# Substitutions in a minibinder against a PadR family transcriptional regulator

The target was a PadR family transcriptional regulator from the Terrabacteria group.

Target sequence: MDEFLMENRSTQLLKGTLEMCLLALLREQPCYGYEIVQHLARYGLDLVSEGSIYPLLSRMLTRGYIEGYLVSSTEGPSRKYYRLRSEGAKQLEQWQTEWETFAGAVERILKGEGSHVNGRSTHPTTDC

Starting minibinder, 68 residues: MSNLSDEEKMLLAARRFMRENGVTTEEHEVFSGFFDTYIDAMPEGKSPEESYRAASREAGREAARVRA

Backbone model:
Amino acid sequence: MDEFLMENRSTQLLKGTLEMCLLALLREQPCYGYEIVQHLARYGLDLVSEGSIYPLLSRMLTRGYIEGYLVSSTEGPSRKYYRLRSEGAKQLEQWQTEWETFAGAVERILKGEGSHVNGRSTHPTTDC
Amino acid sequence: MSNLSDEEKMLLAARRFMRENGVTTEEHEVFSGFFDTYIDAMPEGKSPEESYRAASREAGREAARVRA
């Protein structure tokens, strides 16, 4: 992951989408830090560690996107949970729209410009 | 600040804490407690070292509580 060796594409995509993913998880339910890691792993994003999450939680706390609070546990120590605030929900909607627009454009390029088959569907012609 | 990103600084701080206190990555409550305290100290204007010391004290107490 050095500057001469370009970051791999998975790492770049993750950096660009991870905050959006965190807010989306918190939209579904409040979570504590390690629980977020577990949820991401269930979705197949198991490259993410607690060390990757907490700097982003710090930023999102500072921006007012999320808030933390303690929850007592009947089975152990209290845990600090994070939950989405209204400003975070607004930000998530904006990021999701941007992502859907970007991903749609990429998909159209991969499929040949918005029709169905590569090069065969980008024009109104019927046969290749 | 330093040449290190906030993420890198937090990761190194956590590894220092684990080494100094014999905490493993499987002690997630202790580990999360360290990070939560570290993050809370930053808006209070604490330096990275002050944040580490506050987080280390809190997580160390949690480790002792869990191990008791």
């Amino acid at each position: 992951m050095d500057e001469f060796l370009m970051e791999n594409r998975s790492t770049q995509l993750l950096k660009g989408t991870l905050e959006m993913c965190l807010l989306a998880l918190l939209r579904e339910q409040p979570c504590y830090g390690y629980e977020i890691v577990q949820h991401l792993a269930r979705y197949g994003l198991d490259l993410v560690s607690e060390g990757s999450i907490y700097p982003l939680l710090s930023r999102m706390l500072t921006r007012g996107y999320i808030e933390g609070y303690l929850v007592s546990s009947t089975e152990g120590p209290s845990r600090k949970y994070y939950r989405l605030r209204s400003e975070g929900a607004k930000q998530l909607e904006q990021w999701q729209t941007e992502w859907e627009t970007f991903a749609g454009a990429v998909e159209r390029i991969l499929k040949g410009e918005g029709s169905h088959v590569n090069g065969r569907s980008t024009h109104p012609t019927t046969d290749c | 600040m330093s040449n290190l990103s906030d993420e890198e600084k937090m990761l190194l701080a956590a590894r220092r804490f684990m080494r100094e206190n014999g905490v493993t990555t499987e002690e997630h409550e202790v580990f999360s407690g360290f990070f939560d305290t570290y993050i809370d100290a930053m808006p209070e204007g604490k330096s990275p070292e002050e944040s580490y010391r506050a987080a280390s004290r809190e997580a160390g107490r949690e480790a002792a509580r869990v191990r008791a």

All structures and binding changes described here were computed by modelling each variant with the target, and none was measured.

## Step 1: M10Y

With M10Y in place, predicted binding fell. The substitution exchanged a flexible methionine in binder helix 1 for a bulkier aromatic side chain. Neither design could be placed reliably on the target, so contacts offered no explanation. The starting design remained the parent, the best design so far and the basis for the next step.

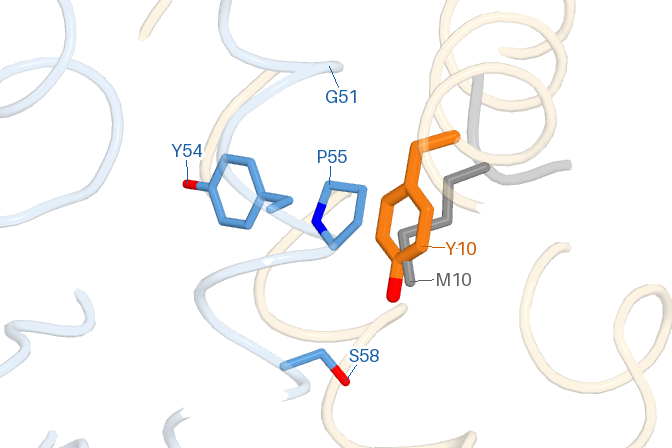
M10Y, with the old side chain in gray, the new one in orange, and target residues Gly51, Tyr54, Pro55 and Ser58 in blue. Throughout, dashed lines are the polar contacts of just the one model drawn; the description keeps to bonds found in a majority of the models.

## Step 2: F35Y

F35Y against the parent was a tie in predicted binding. Adding a hydroxyl to this ring in binder helix 2 left the arrangement of the complex as uncertain as before, and Phe35 was retained.

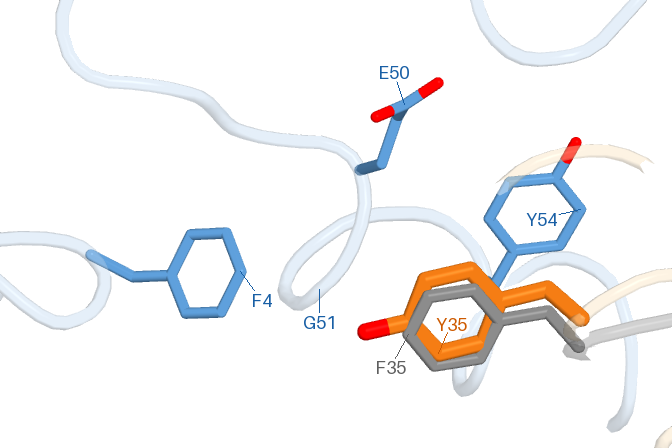
F35Y with target residues Phe4, Glu50, Gly51 and Tyr54.

## Step 3: D36N

It seemed that D36N left modelled affinity lower. Asparagine preserved the size of this helix 2 side chain but removed its negative charge. The charge may therefore have mattered, although neither model was dependable enough to identify a partner for it. Asp36 stayed.

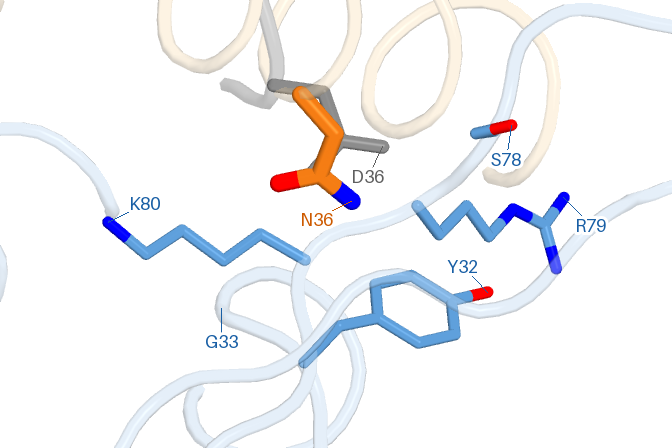
D36N, with the old binder laid onto the new pose, beside target residues Tyr32, Gly33, Ser78, Arg79 and Lys80.

## Step 4: I39L

With I39L in place, predicted binding stayed level. The parent had no well-defined position on the target, whereas the variant set Leu39, in helix 2, against target Tyr54, Ser58 and Leu61. These contacts brought no clear advantage, and the substitution was not carried forward.

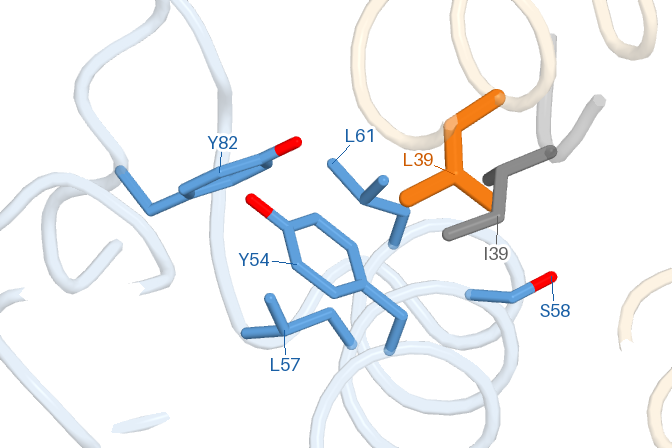
I39L with target residues Tyr54, Leu57, Ser58, Leu61 and Tyr82.

## Step 5: S32W

Between S32W and the parent, the predicted advantage went to the parent. A small polar side chain in helix 2 became a large aromatic one. Crowding was a possible cause, but with both placements uncertain it could not be traced to any contact. The substitution was dropped.

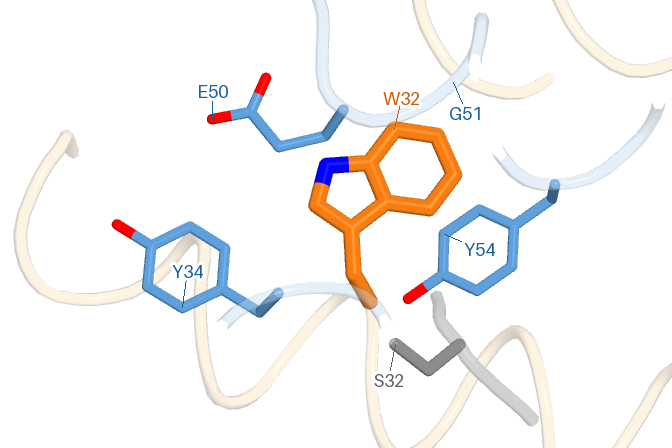
S32W with target residues Tyr34, Glu50, Gly51 and Tyr54.

## Step 6: I39D

I39D appeared to lower computed affinity. Neither the parent nor the variant yielded trustworthy contacts. Since leucine had been tolerated here, one reading was that this binder position suited a hydrocarbon better than a carboxylate, which is costly to remove from water. Ile39 was kept.

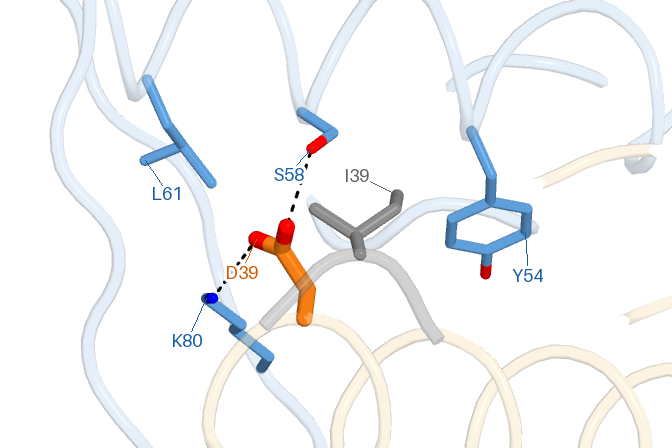
I39D with target residues Tyr54, Ser58, Leu61 and Lys80.

## Step 7: P43L

With P43L in place, predicted binding rose sharply. The Pro43 parent had lacked a reliable docking position, but the variant settled onto the target with Leu43, in helix 2, packed against target Leu61 and Thr62.

Leucine probably supplied a better hydrophobic match for that patch. It may also have steadied the helix, because proline lacks the backbone NH used in helical hydrogen bonds. This step could not separate the two effects. The P43L variant became the parent.

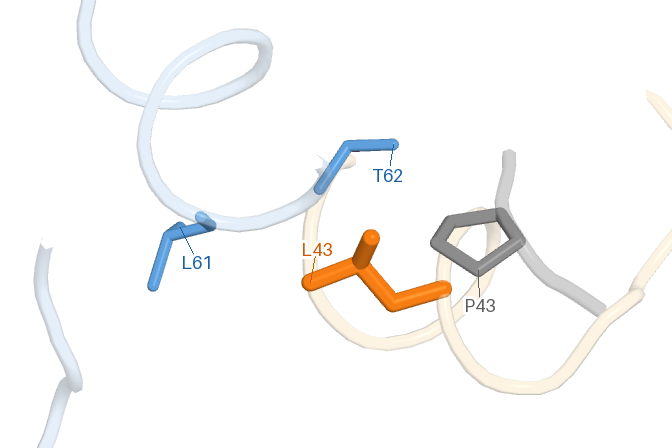
P43L with target residues Leu61 and Thr62.

## Step 8: I39H

I39H against the new parent gave a large predicted advantage to the parent. Binder Ile39 had rested on target Tyr54 and Ser58, and with histidine there the complex could no longer be modelled with confidence. A flat, polar ring was presumably a poor replacement for a compact aliphatic group. The substitution was set aside.

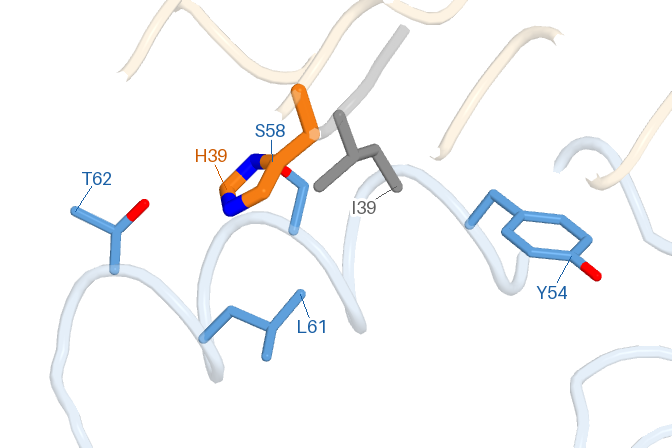
I39H with target residues Tyr54, Ser58, Leu61 and Thr62.

## Step 9: D36A

It seemed that D36A left predicted affinity lower. Binder Asp36 had packed against target Lys80 and hydrogen-bonded to target Tyr82, and alanine kept only the packing. Elsewhere, binder Phe31 and Ser32 lost their interactions with target Glu50, and binder Ile39 came away from target Tyr54, although binder Glu29 gained a hydrogen bond to target Tyr32.

Together with D36N, this suggested that the carboxylate helped hold helix 2 in position. The parent was unchanged.

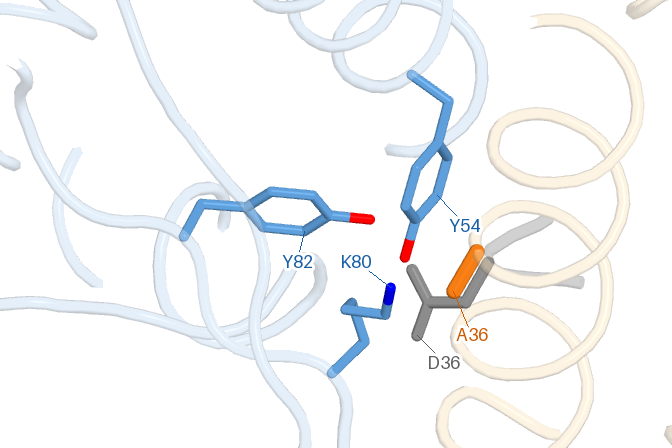
D36A with target residues Tyr54, Lys80 and Tyr82.

## Step 10: S32I

With S32I in place, modelled binding fell steeply. Binder Ser32 had formed hydrogen bonds to target Glu50 and Tyr54, while isoleucine lay against target Tyr32 and Tyr34. The new packing apparently could not repay the loss of the polar interactions, and branching close to the backbone may also have fitted poorly. Isoleucine was not adopted.

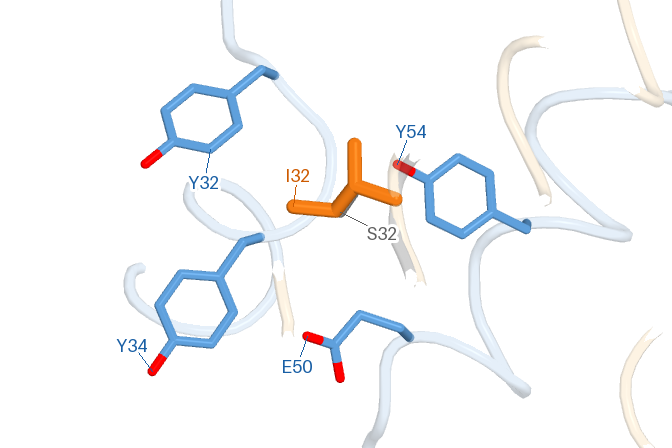
S32I with target residues Tyr32, Tyr34, Glu50 and Tyr54.

## Step 11: E29D

E29D and the parent tied in predicted binding. Glu29, in binder helix 2, formed a salt bridge with target Arg79, and the shorter aspartate did the same. The long, flexible arginine could probably accommodate either reach. Glu29 was retained.

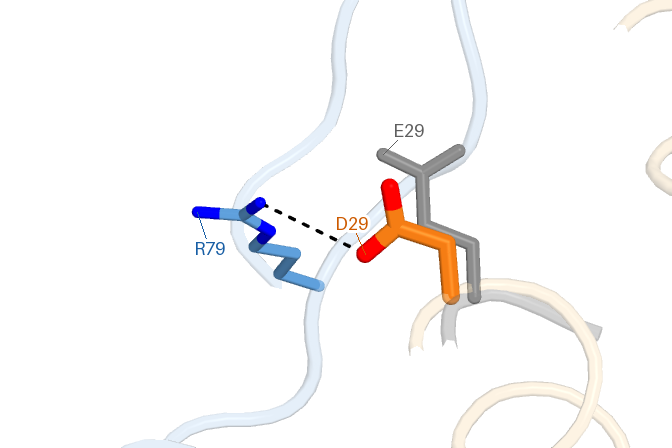
E29D with target residue Arg79.

## Step 12: H28V

H28V appeared to leave computed affinity far lower. His28, in binder helix 2, had packed against target Tyr34 and hydrogen-bonded to both that residue and target Glu50. Valine preserved only the packing, and binder Ser32 also lost its hydrogen bond to Glu50.

A new contact between binder Glu7 and target Arg59 did not compensate. The histidine's polar ring likely secured a small hydrogen-bond network that a hydrocarbon could not support, and His28 stayed.

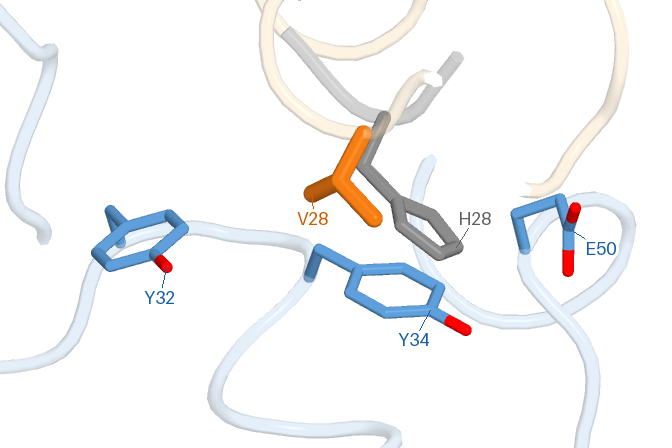
H28V with target residues Tyr32, Tyr34 and Glu50.

## Step 13: V66A

With V66A in place, predicted binding held level. Neither valine nor alanine at this helix 3 position made lasting contact with the target, consistent with the lack of effect from trimming the side chain. The parent was kept.

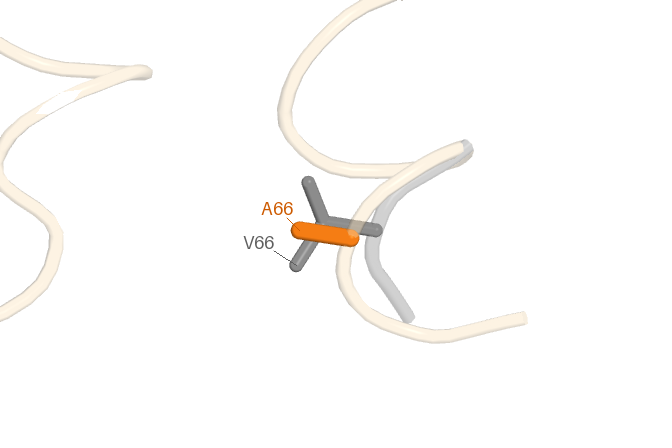
V66A, with no target residue close enough to be drawn.

## Step 14: S5T

S5T against the parent ended in a tie for modelled binding. This binder loop position had no persistent target partner as either serine or threonine. Packing on target Gly51 passed from binder Leu11 to binder Phe31 without evident net benefit, and Ser5 remained.

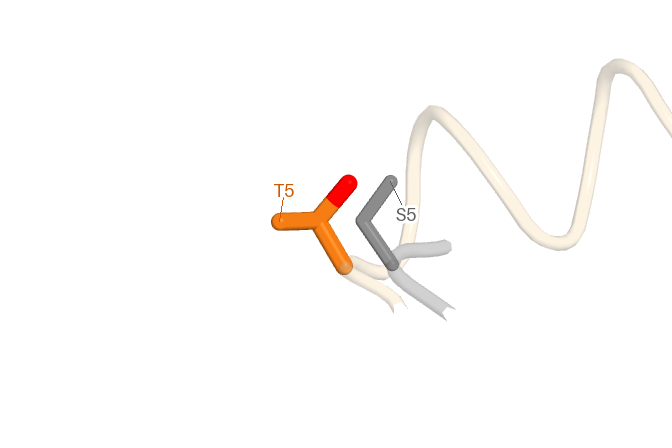
S5T, with no target residue near enough to appear.

## Step 15: G33L

It seemed that G33L left predicted affinity higher. Gly33, in binder helix 2, had made no stable contact, whereas leucine reached Pro77 in a target loop. Binder Asp36 also gained packing against target Tyr54, and binder Arg65 formed a hydrogen bond to the backbone of target Glu75.

The gain plausibly came from covering the nonpolar proline ring, perhaps helped by replacing a flexible glycine with a good helix former. G33L was carried forward, making P43L+G33L the parent.

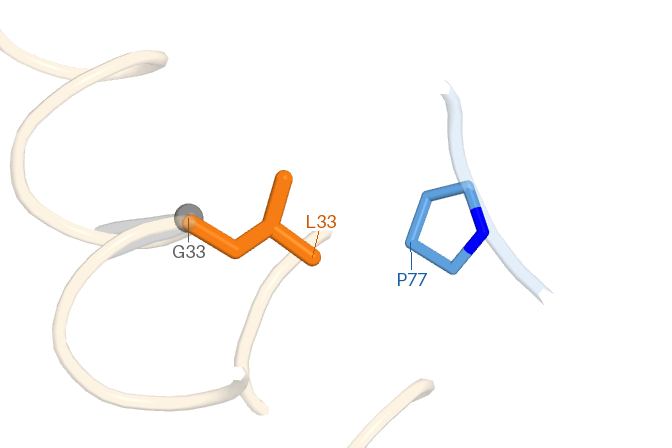
G33L with target residue Pro77.

## Step 16: I39W

With I39W in place, predicted binding dropped sharply. Binder Ile39 had touched target Tyr54 and Ser58, but tryptophan retained only Ser58. Binder Leu43 lost its packing on target Leu61, and binder His28 lost its hydrogen bond to target Tyr34. Meanwhile, binder Glu29 gained packing on target Tyr32 and Tyr34 and a hydrogen bond to the former.

Changes so far apart suggested that the bulky ring had shifted helix 2 on the target. Hydrophobicity alone seemed insufficient here, and Ile39 stayed.

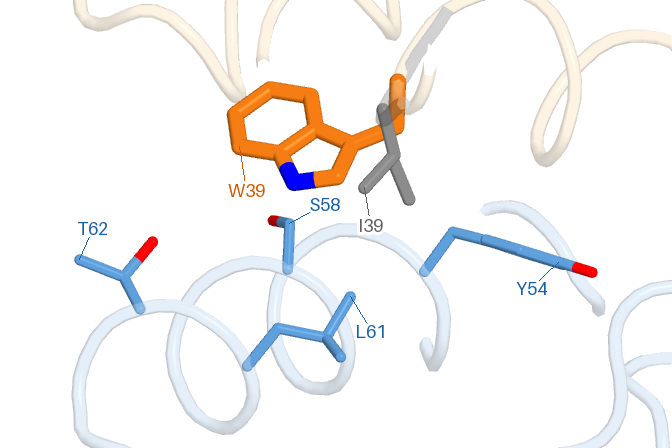
I39W with target residues Tyr54, Ser58, Leu61 and Thr62.

## Step 17: S32D

Between S32D and the parent, the predicted advantage went to the variant. Binder Ser32 had hydrogen-bonded to target Glu50. Aspartate instead formed hydrogen bonds to target Tyr54 and the backbone of target Tyr34, and packed against target Gly33, Tyr34 and Tyr54.

It also brought a negative charge close to Glu50, normally an unfavorable pairing, but the new interactions apparently outweighed that cost. Alongside the losses with tryptophan and isoleucine, this pointed to a site suited to small hydrogen-bonding side chains. S32D was kept.

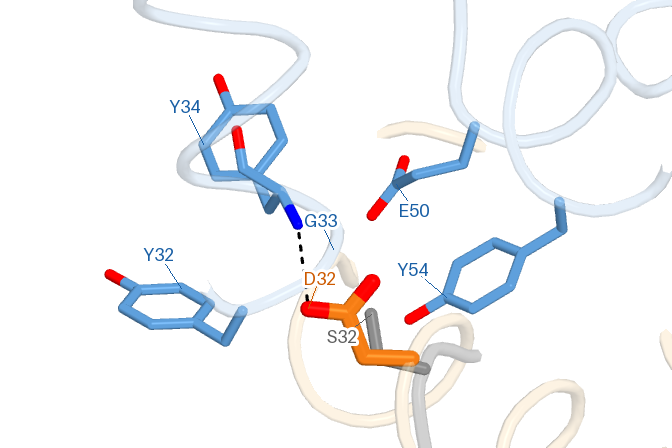
S32D with target residues Tyr32, Gly33, Tyr34, Glu50 and Tyr54.

## The design carrying S32D+G33L+P43L

The best design of the series combined S32D+G33L+P43L. It was predicted to bind far better than the starting design, and its interface was modelled with confidence.

Final sequence: MSNLSDEEKMLLAARRFMRENGVTTEEHEVFDLFFDTYIDAMLEGKSPEESYRAASREAGREAARVRA

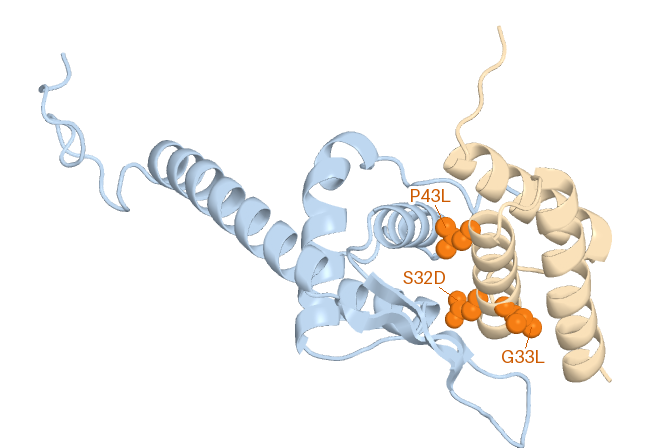
The whole final complex, with the target in pale blue, the binder in pale orange, and the side chains of S32D+G33L+P43L as orange spheres.

## What the predictions favored

Binder helix 2 carried most of the modelled interface, and several of its positions favored polar side chains. The predictions preferred histidine over valine at position 28, where it hydrogen-bonded to target Tyr34 and Glu50. Position 32 suited a small polar residue, with aspartate the best of those tried. Position 36 also favored aspartate, which in the final complex hydrogen-bonded to target Tyr54 and Tyr82. Either acidic residue served at position 29.

Other positions on that helix favored medium-sized aliphatic side chains: leucine at 33 against target Pro77, isoleucine at 39 against target Tyr54 and Ser58, and leucine at 43 against target Leu61. The last gave the largest predicted gain. Leucine also matched isoleucine at 39, though it was tried only in the starting design.

Further contacts surrounded this core. Binder Met10, Leu11 and Phe35 lay along the target helix bearing Glu50, Gly51, Tyr54 and Pro55. Binder Glu7 and Asp40 formed salt bridges with target Arg59 and Lys80, respectively, while binder Met18 touched target Met1 and binder Glu62 touched target Pro77. Among these binder positions only 10 and 35 were varied, and tyrosine improved neither, so the importance of the others remained untested.

The predictions disfavored proline at binder position 43, glycine at 33, tyrosine at 10, bulky or hydrophobic residues at 32, and charged or aromatic residues at 39. They also argued against giving up the hydrogen bonds of His28 or the carboxylate of Asp36. Overall, they favored a helix that kept close-fitting polar groups beside the target's tyrosines and added leucines where nonpolar target surface lay within reach.